The starting design is a 93-residue minibinder that rests its second and third helices against an ArsR family transcriptional regulator from Gammaproteobacteria.

Target sequence: MKYLFKGMQSPERFELLLSLTRISSENVISALKDYLVRGMDKKAAALTNHVEMPNFSAALKKLEEKAAVVEMIKEIDGKK

Starting binder: GPEEDEAELRELRVRRRELIVQKKATLRRMRAFGGPVSQDYRQAVQHLAYLVDLHEALLGADVPVDVMRDEVEQLGDFLEYARWQLRRAIRAQ

Modelled complex:
């Protein structure tokens, strides 16, 4: 299941999720931000930042894995 | 080729209609839920409504098969997410 969608992340939430990853490429980070924060289409975000789609997709998958863990923690805490 | 693309487009348009119907039903349920909801839930409601309006406005638009395939995938993924937000809200009640 996916938790991250075009334009739906605040800058603050994006930076926190990013901080949980080892993603360090400035181009990849900018592409992810253009997609998730600024609401640019996925392919356009990758192209504009000179990121190959397989690399972009792999980086997005890493963020999704962290977002899934965050949602699992929230569910545990919400059962109180 | 072109014939395979036309057949795929017909299937994708059927699937797209099915997803829009399910989105409308889910949106009605999410709006009717009377318990406490998260900001993520409220954002999901707003985005679901936007997607329903967008796809109704684009009904009948002629697009390449790869564009339609991507759109149908995104619709399905977001519908799954919206339903999950609703289930989470019900469980937290």
């Amino acid at each position: 299941m996916k938790y991250l969608f075009k334009g739906m992340q605040s800058p603050e939430r994006f930076e926190l999720l990013l901080s949980l990853t080892r993603i360090s490429s400035e181009n990849v980070i900018s592409a992810l931000k253009d997609y998730l924060v600024r609401g640019m289409d996925k392919k356009a975000a990758a192209l504009t930042n000179h990121v190959e789609m397989p690399n972009f997709s792999a980086a997005l998958k890493k963020l999704e894995e962290k977002a899934a863990v965050v949602e699992m923690i929230k569910e545990i805490d919400g059962k109180k | 080729g072109p014939e395979e693309d036309e057949a795929e487009l017909r299937e994708l348009r059927v699937r797209r209609r099915e997803l829009i119907v399910q989105k409308k039903a889910t949106l009605r349920r999410m709006r009717a839920f009377g318990g406490p909801v998260s900001q993520d839930y409220r954002q999901a409601v707003q985005h679901l409504a936007y997607l329903v309006d967008l796809h109704e406005a684009l009904l009948g638009a002629d697009v390449p098969v790869d564009v339609m395939r991507d759109e149908v995938e995104q619709l399905g993924d977001f519908l799954e997410y919206a339903r999950w937000q609703l289930r989470r809200a019900i469980r937290a009640q």

Binder helix 3 lays Phe78, Tyr81 and Trp84 along the target's N-terminal loop, covering Met1, Tyr3, Phe5 and Met8. From helix 2, Gln43 and His47 also meet target Met8. Around this patch, salt bridges reach target Lys2, Lys43, Glu71, Lys74 and Glu75.

All structures and outcomes here come from computational prediction, not from an assay. Each step mutates the parent sequence, meaning the best design so far, and mutations are carried forward only when predicted binding improves.

## Step 1

Does D66Y/D70G/R88S lose or gain affinity relative to the starting design?

Result: It is predicted to lose a great deal. On binder helix 3, Asp66 and Asp70 both pair with target Lys43, and Arg88 with target Glu71. The neutral replacements remove all these salt bridges, which probably loosens both ends of the helix.

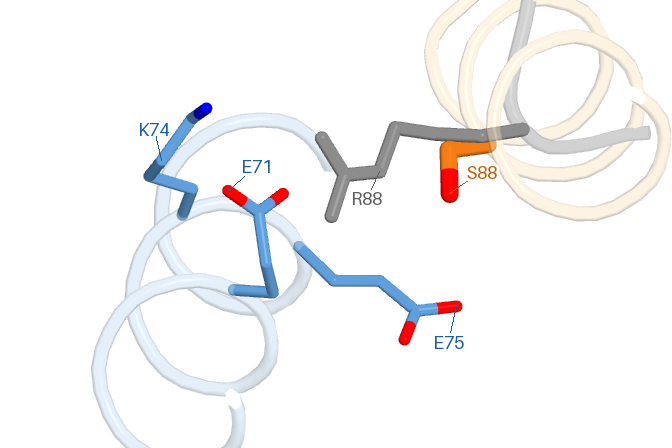
R88S near target Glu71, Lys74 and Glu75, with the old side chain gray, the new one orange and target residues blue. The close-ups each come from a single predicted structure, whose polar contacts are dashed; the description keeps to bonds found in a majority of the models.

## Step 2

Claim: E80R/W84K binds better than the parent sequence. Agree or disagree?

Result: Disagree; predicted binding is worse. Binder position 80 still touches target Met1. Lys84 keeps target Met1 and Tyr3, even hydrogen bonding to the latter, but loses tryptophan's contact with target Glu71. A flexible, charged chain may cover this largely nonpolar patch less well than a ring.

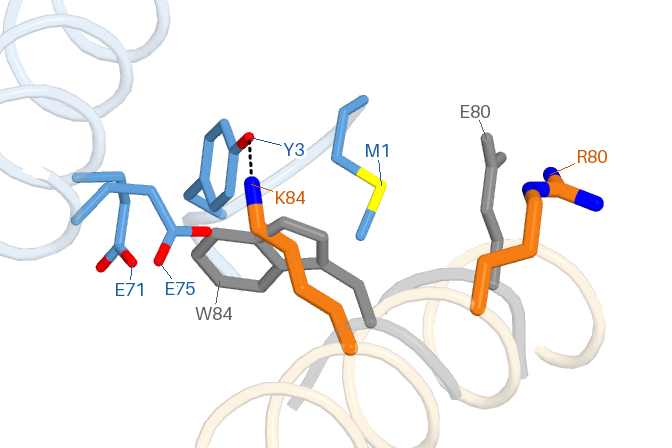
E80R/W84K with target Met1, Tyr3, Glu71 and Glu75.

## Step 3

Does T26L/Q74E gain or lose affinity for the target?

Result: It gains predicted affinity and becomes the parent sequence. Binder position 26, on helix 1, makes no lasting target contact either way, while Glu74 on helix 3 only grazes target Tyr35. These contacts do not explain the gain.

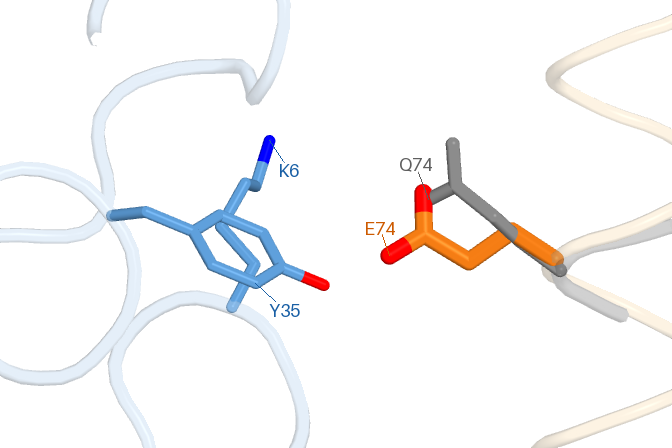
Q74E with target Lys6 and Tyr35.

## Step 4

Say D66N/F78S/R91K goes into the binder. Gain, loss, or no real change?

Result: A predicted loss. Binder Phe78 lies against target Phe5 and Met8, whereas the small serine reaches only Phe5, which binder His47 now also touches. Positions 66 and 91 make only marginal contacts in this parent, so reduced hydrophobic packing is the likeliest cause.

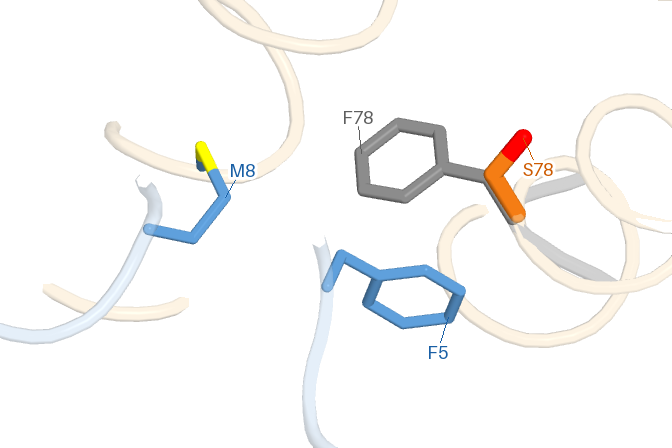
F78S with target Phe5 and Met8.

## Step 5

How would you rate the effect of V21R/Y50H/Y81H on binding?

Result: Very harmful, by prediction. Binder positions 21 and 50 stay off the interface. His81 retains tyrosine's packing against target Tyr3 and Phe5 and adds a hydrogen bond to the target Lys2 backbone, while binder Glu74 gains one to target Tyr35. The contacts leave the drop unexplained.

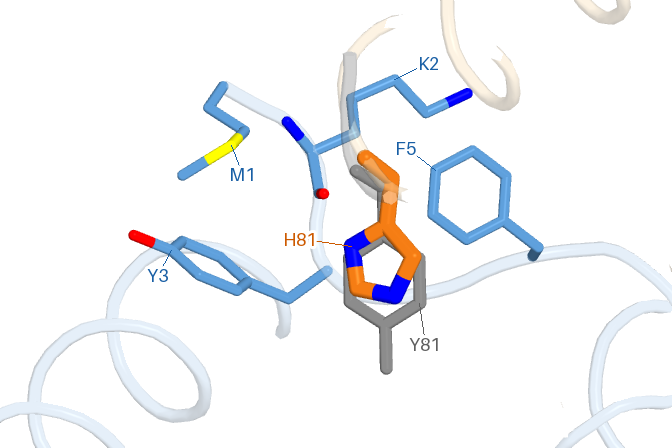
Y81H with target Met1, Lys2, Tyr3 and Phe5.

## Step 6

Relative to the parent sequence, does F78W/E80D/R88K lose or gain affinity?

Result: It loses heavily in modelled affinity. Binder Trp78 keeps target Phe5 but gives up Met8, and the shorter Asp80 hardly reaches target Met1. Lys88 forms a salt bridge with target Glu71 alone, where arginine also pairs with Glu75. Binder Gln43 loses its hydrogen bond to the Met8 backbone too, perhaps because the larger ring disturbs the fit.

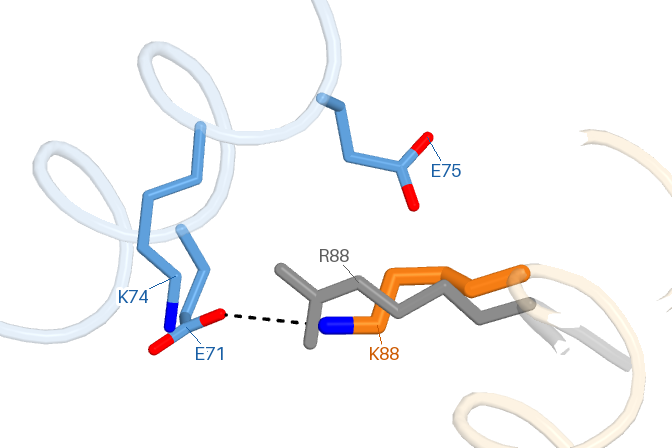
R88K with target Glu71, Lys74 and Glu75.

## Step 7

Claim: E11R/K23A/W84F improves on the parent sequence. Agree or disagree?

Result: Agree; it is predicted to bind better, and all three mutations are kept. Binder positions 11 and 23, on helix 1, make no lasting target contact. Phe84 covers target Met1 and Tyr3 but no longer Glu71, whose backbone gains a hydrogen bond from binder Arg88. The compact ring may let that arginine settle, though its contribution is not isolated.

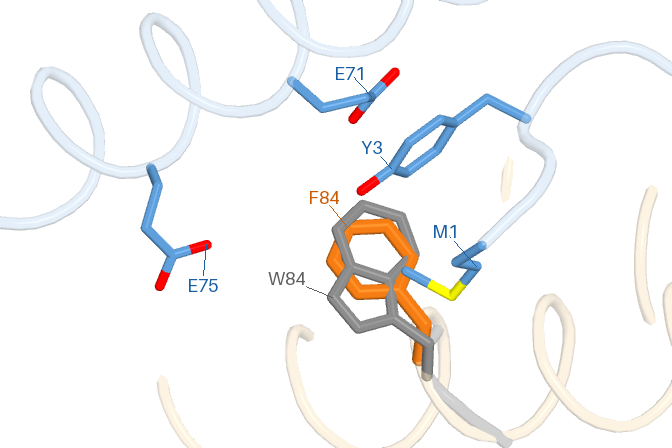
W84F with target Met1, Tyr3, Glu71 and Glu75.

## Step 8

Does the binder gain or lose affinity with E71S/E74Y/E80P?

Result: It gains computed affinity, and this variant becomes the parent sequence. Binder position 71 stays out of contact, and Pro80 still meets target Met1. Where Glu74 has no lasting partner, Tyr74 lies against target Phe5 and Lys6 and hydrogen bonds to the Lys6 backbone. Binder Phe84 also picks up target Glu71. The wider interface plausibly outweighs proline's usual cost to a helix.

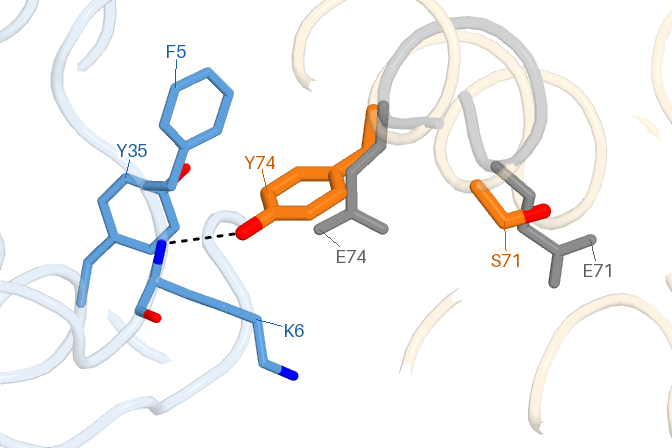
E71S/E74Y with target Phe5, Lys6 and Tyr35.

## Step 9

Suppose the binder carries Q43M/A44E/F78I. Gain, loss, or no real change?

Result: A large predicted loss. The binder docks differently: Met43 and Glu44 leave target Met8 for Met1, Met43 also meets target Met72, and Ile78 has no lasting contact. Losing glutamine's hydrogen bond and phenylalanine's ring, while adding charge beside Met8, probably undermines the original arrangement.

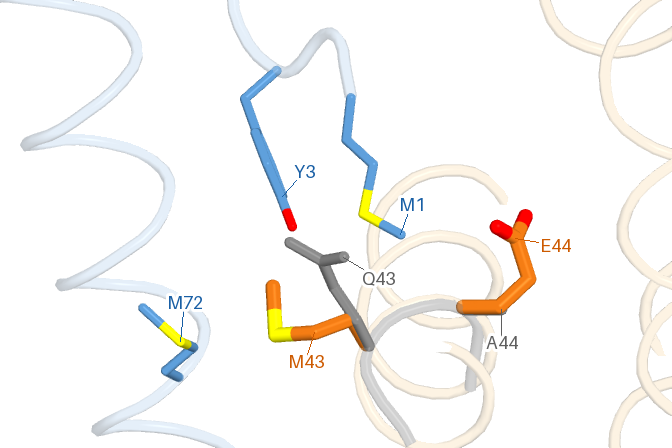
Q43M/A44E with target Met1, Tyr3 and Met72, the parent binder overlaid on the variant's pose.

## Step 10

How does Y81F/F84N rate as a change to binding?

Result: Harmful, according to the prediction. Binder Phe81 preserves the packing against target Tyr3 and Phe5, but Asn84 keeps only target Met1, dropping Tyr3 and Glu71. Binder Gln43 also stops packing against target Met8. A new salt bridge from binder Arg87 to target Glu75 apparently cannot replace the lost coverage.

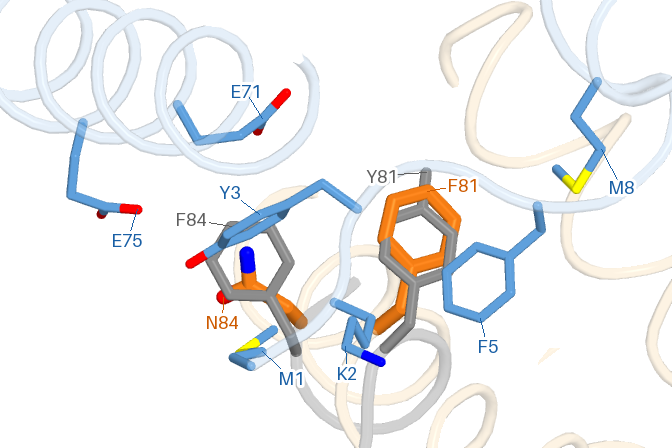
Y81F/F84N with target residues including Met1, Tyr3, Phe5 and Glu71.

## Step 11

Can you tell whether D77G/F78D/F84D loses or gains affinity against the parent sequence?

Result: Predicted affinity falls sharply. The binder can no longer be placed reliably, so its new contacts are unknown. The mutations remove Asp77's salt bridge to target Lys2 and swap two central rings for carboxylates, which are probably costly to bury against the target's nonpolar side chains.

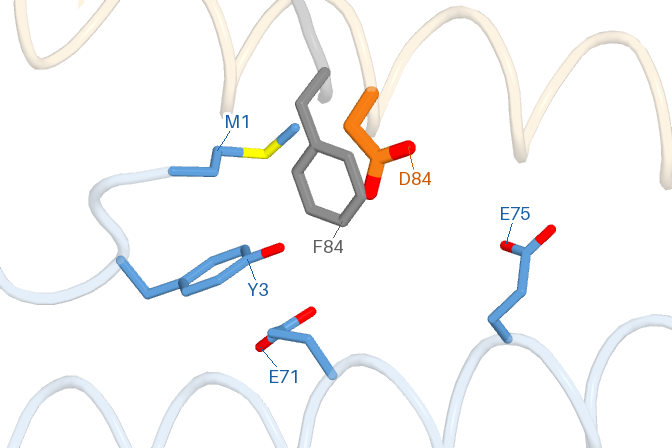
F84D with target Met1, Tyr3, Glu71 and Glu75.

## Step 12

Claim: H55M/Y74Q is a better binder than the parent sequence. Agree or disagree?

Result: Disagree; it is expected to bind worse. Binder position 55 stays off the interface. Gln74 merely brushes target Lys6, without tyrosine's packing or backbone hydrogen bond, and binder Asp70 loses target Lys43 and sits near the like-charged target Asp41. This supports a role for Tyr74 in the step 8 gain.

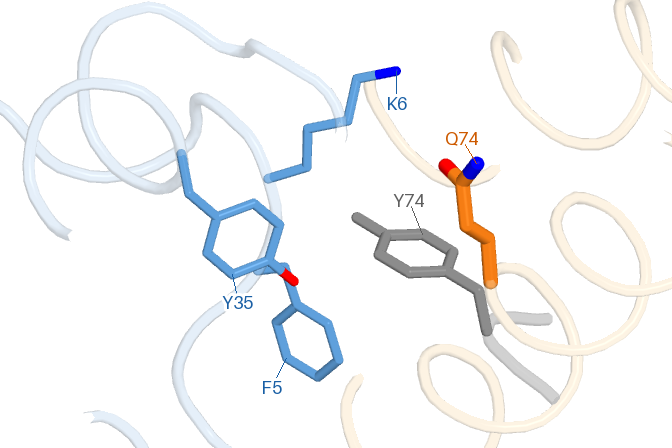
Y74Q with target Phe5, Lys6 and Tyr35.

## Step 13

Does Q43M/R88S/R91K raise or lower affinity for the target?

Result: It lowers predicted affinity. Binder Met43 still touches target Met8 but lacks glutamine's hydrogen bond to its backbone. Ser88 forfeits arginine's salt bridges to target Glu71 and Glu75 and its backbone hydrogen bond, while position 91 remains marginal. The missing polar links are the likely cause.

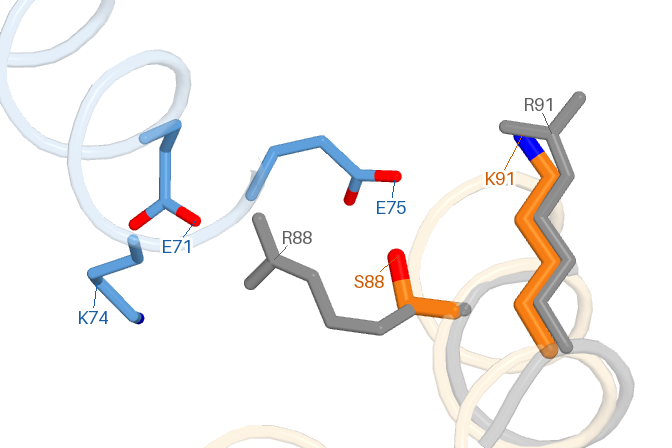
R88S/R91K with target Glu71, Lys74 and Glu75.

## Step 14

Say Q43F/H47F/F78Y is introduced. Gain, loss, or no real change?

Result: A large computed loss. Binder Phe43 and Phe47 still meet target Met8, but glutamine's hydrogen bond is gone, and Tyr78 keeps only target Phe5. Binder Tyr74 and Asp70 also lose target Lys6 and Lys43, respectively. The added bulk may push the target loop out of position.

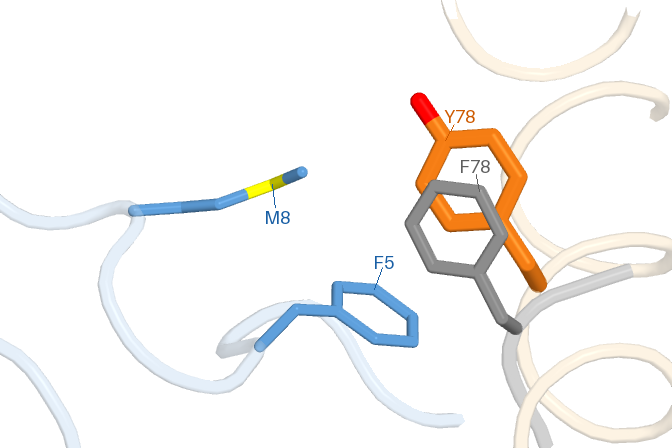
F78Y with target Phe5 and Met8.

## Step 15

How would you rate A44L/D66N for binding?

Result: Strongly harmful, as modelled. On binder helix 2, Leu44 presses against target Met8, which alanine only grazes, but Met8 loses its packing with binder Phe78 and its hydrogen bond with binder Gln43. Asn66 also gives up the salt bridge to target Lys43. Crowding, lost charge or both could be responsible.

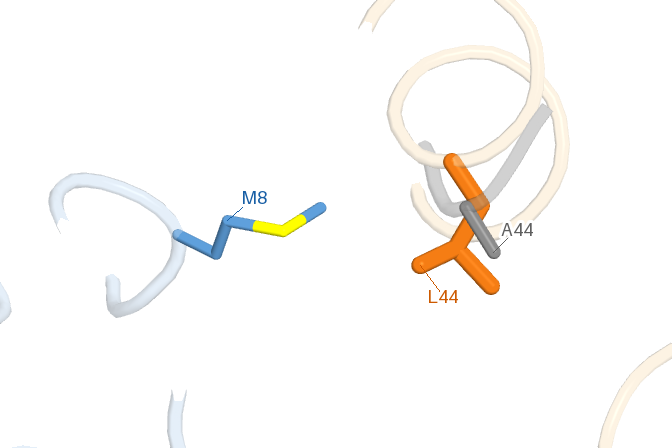
A44L with target Met8.

## Step 16

Compared with the parent sequence, does D40E/H47R/R88Y lose or gain affinity?

Result: It loses much predicted affinity. Binder Tyr88 touches target Lys74 but cannot replace arginine's salt bridges to target Glu71 and Glu75. Binder Glu40 switches from target Lys74 to Arg13, and binder Arg47 takes over Tyr74's hydrogen bond to the target Lys6 backbone. Binder Gln43 and Asp70 lose their polar links too, and a new bridge from binder Arg87 to target Glu75 seems insufficient compensation.

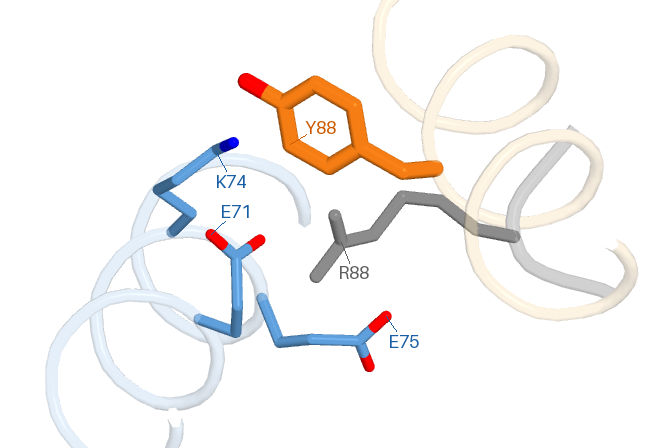
R88Y with target Glu71, Lys74 and Glu75.

## What this target wants

The best design comes from step 8 and carries E11R/K23A/T26L/E71S/Q74Y/E80P/W84F relative to the start. Its predicted binding is far better, and its interface is modelled with confidence.

Final binder: GPEEDEAELRRLRVRRRELIVQAKALLRRMRAFGGPVSQDYRQAVQHLAYLVDLHEALLGADVPVDVMRDSVEYLGDFLPYARFQLRRAIRAQ

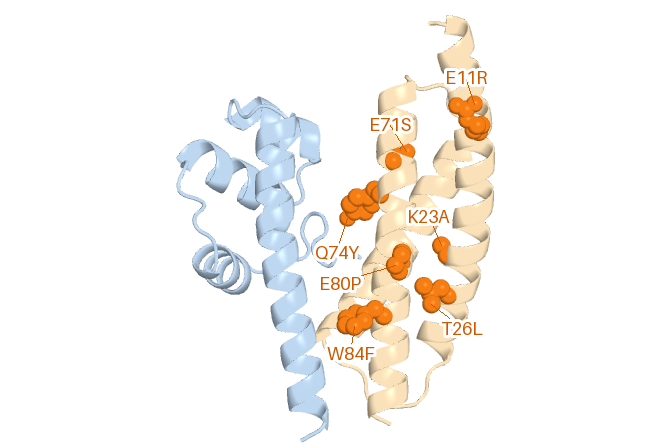
The final complex, with the target pale blue, the binder pale orange and side chains that differ from the start as orange spheres.

Because mutations always come in groups here, individual roles are inferred. The predictions favor a row of aromatic rings along the target's N-terminal loop: binder Tyr74 on Phe5 and Lys6, Phe78 on Phe5 and Met8, Tyr81 on Tyr3 and Phe5, and Phe84 on Met1 and Tyr3. Shape appears to matter, since even variants with tyrosine or tryptophan at 78 fare poorly.

Beside target Met8, they favor a hydrogen-bonding glutamine at binder position 43, a small alanine at 44 and histidine at 47. Around the edge, they favor complementary charges: binder Asp66 and Asp70 for target Lys43, Asp77 for target Lys2, Asp40 for target Lys74, and Arg88 for target Glu71 and Glu75.

The predictions argue against replacing the rings with polar or charged side chains, crowding target Met8, and giving up the salt bridges or hydrogen bonds to the target backbone that surround the aromatic patch.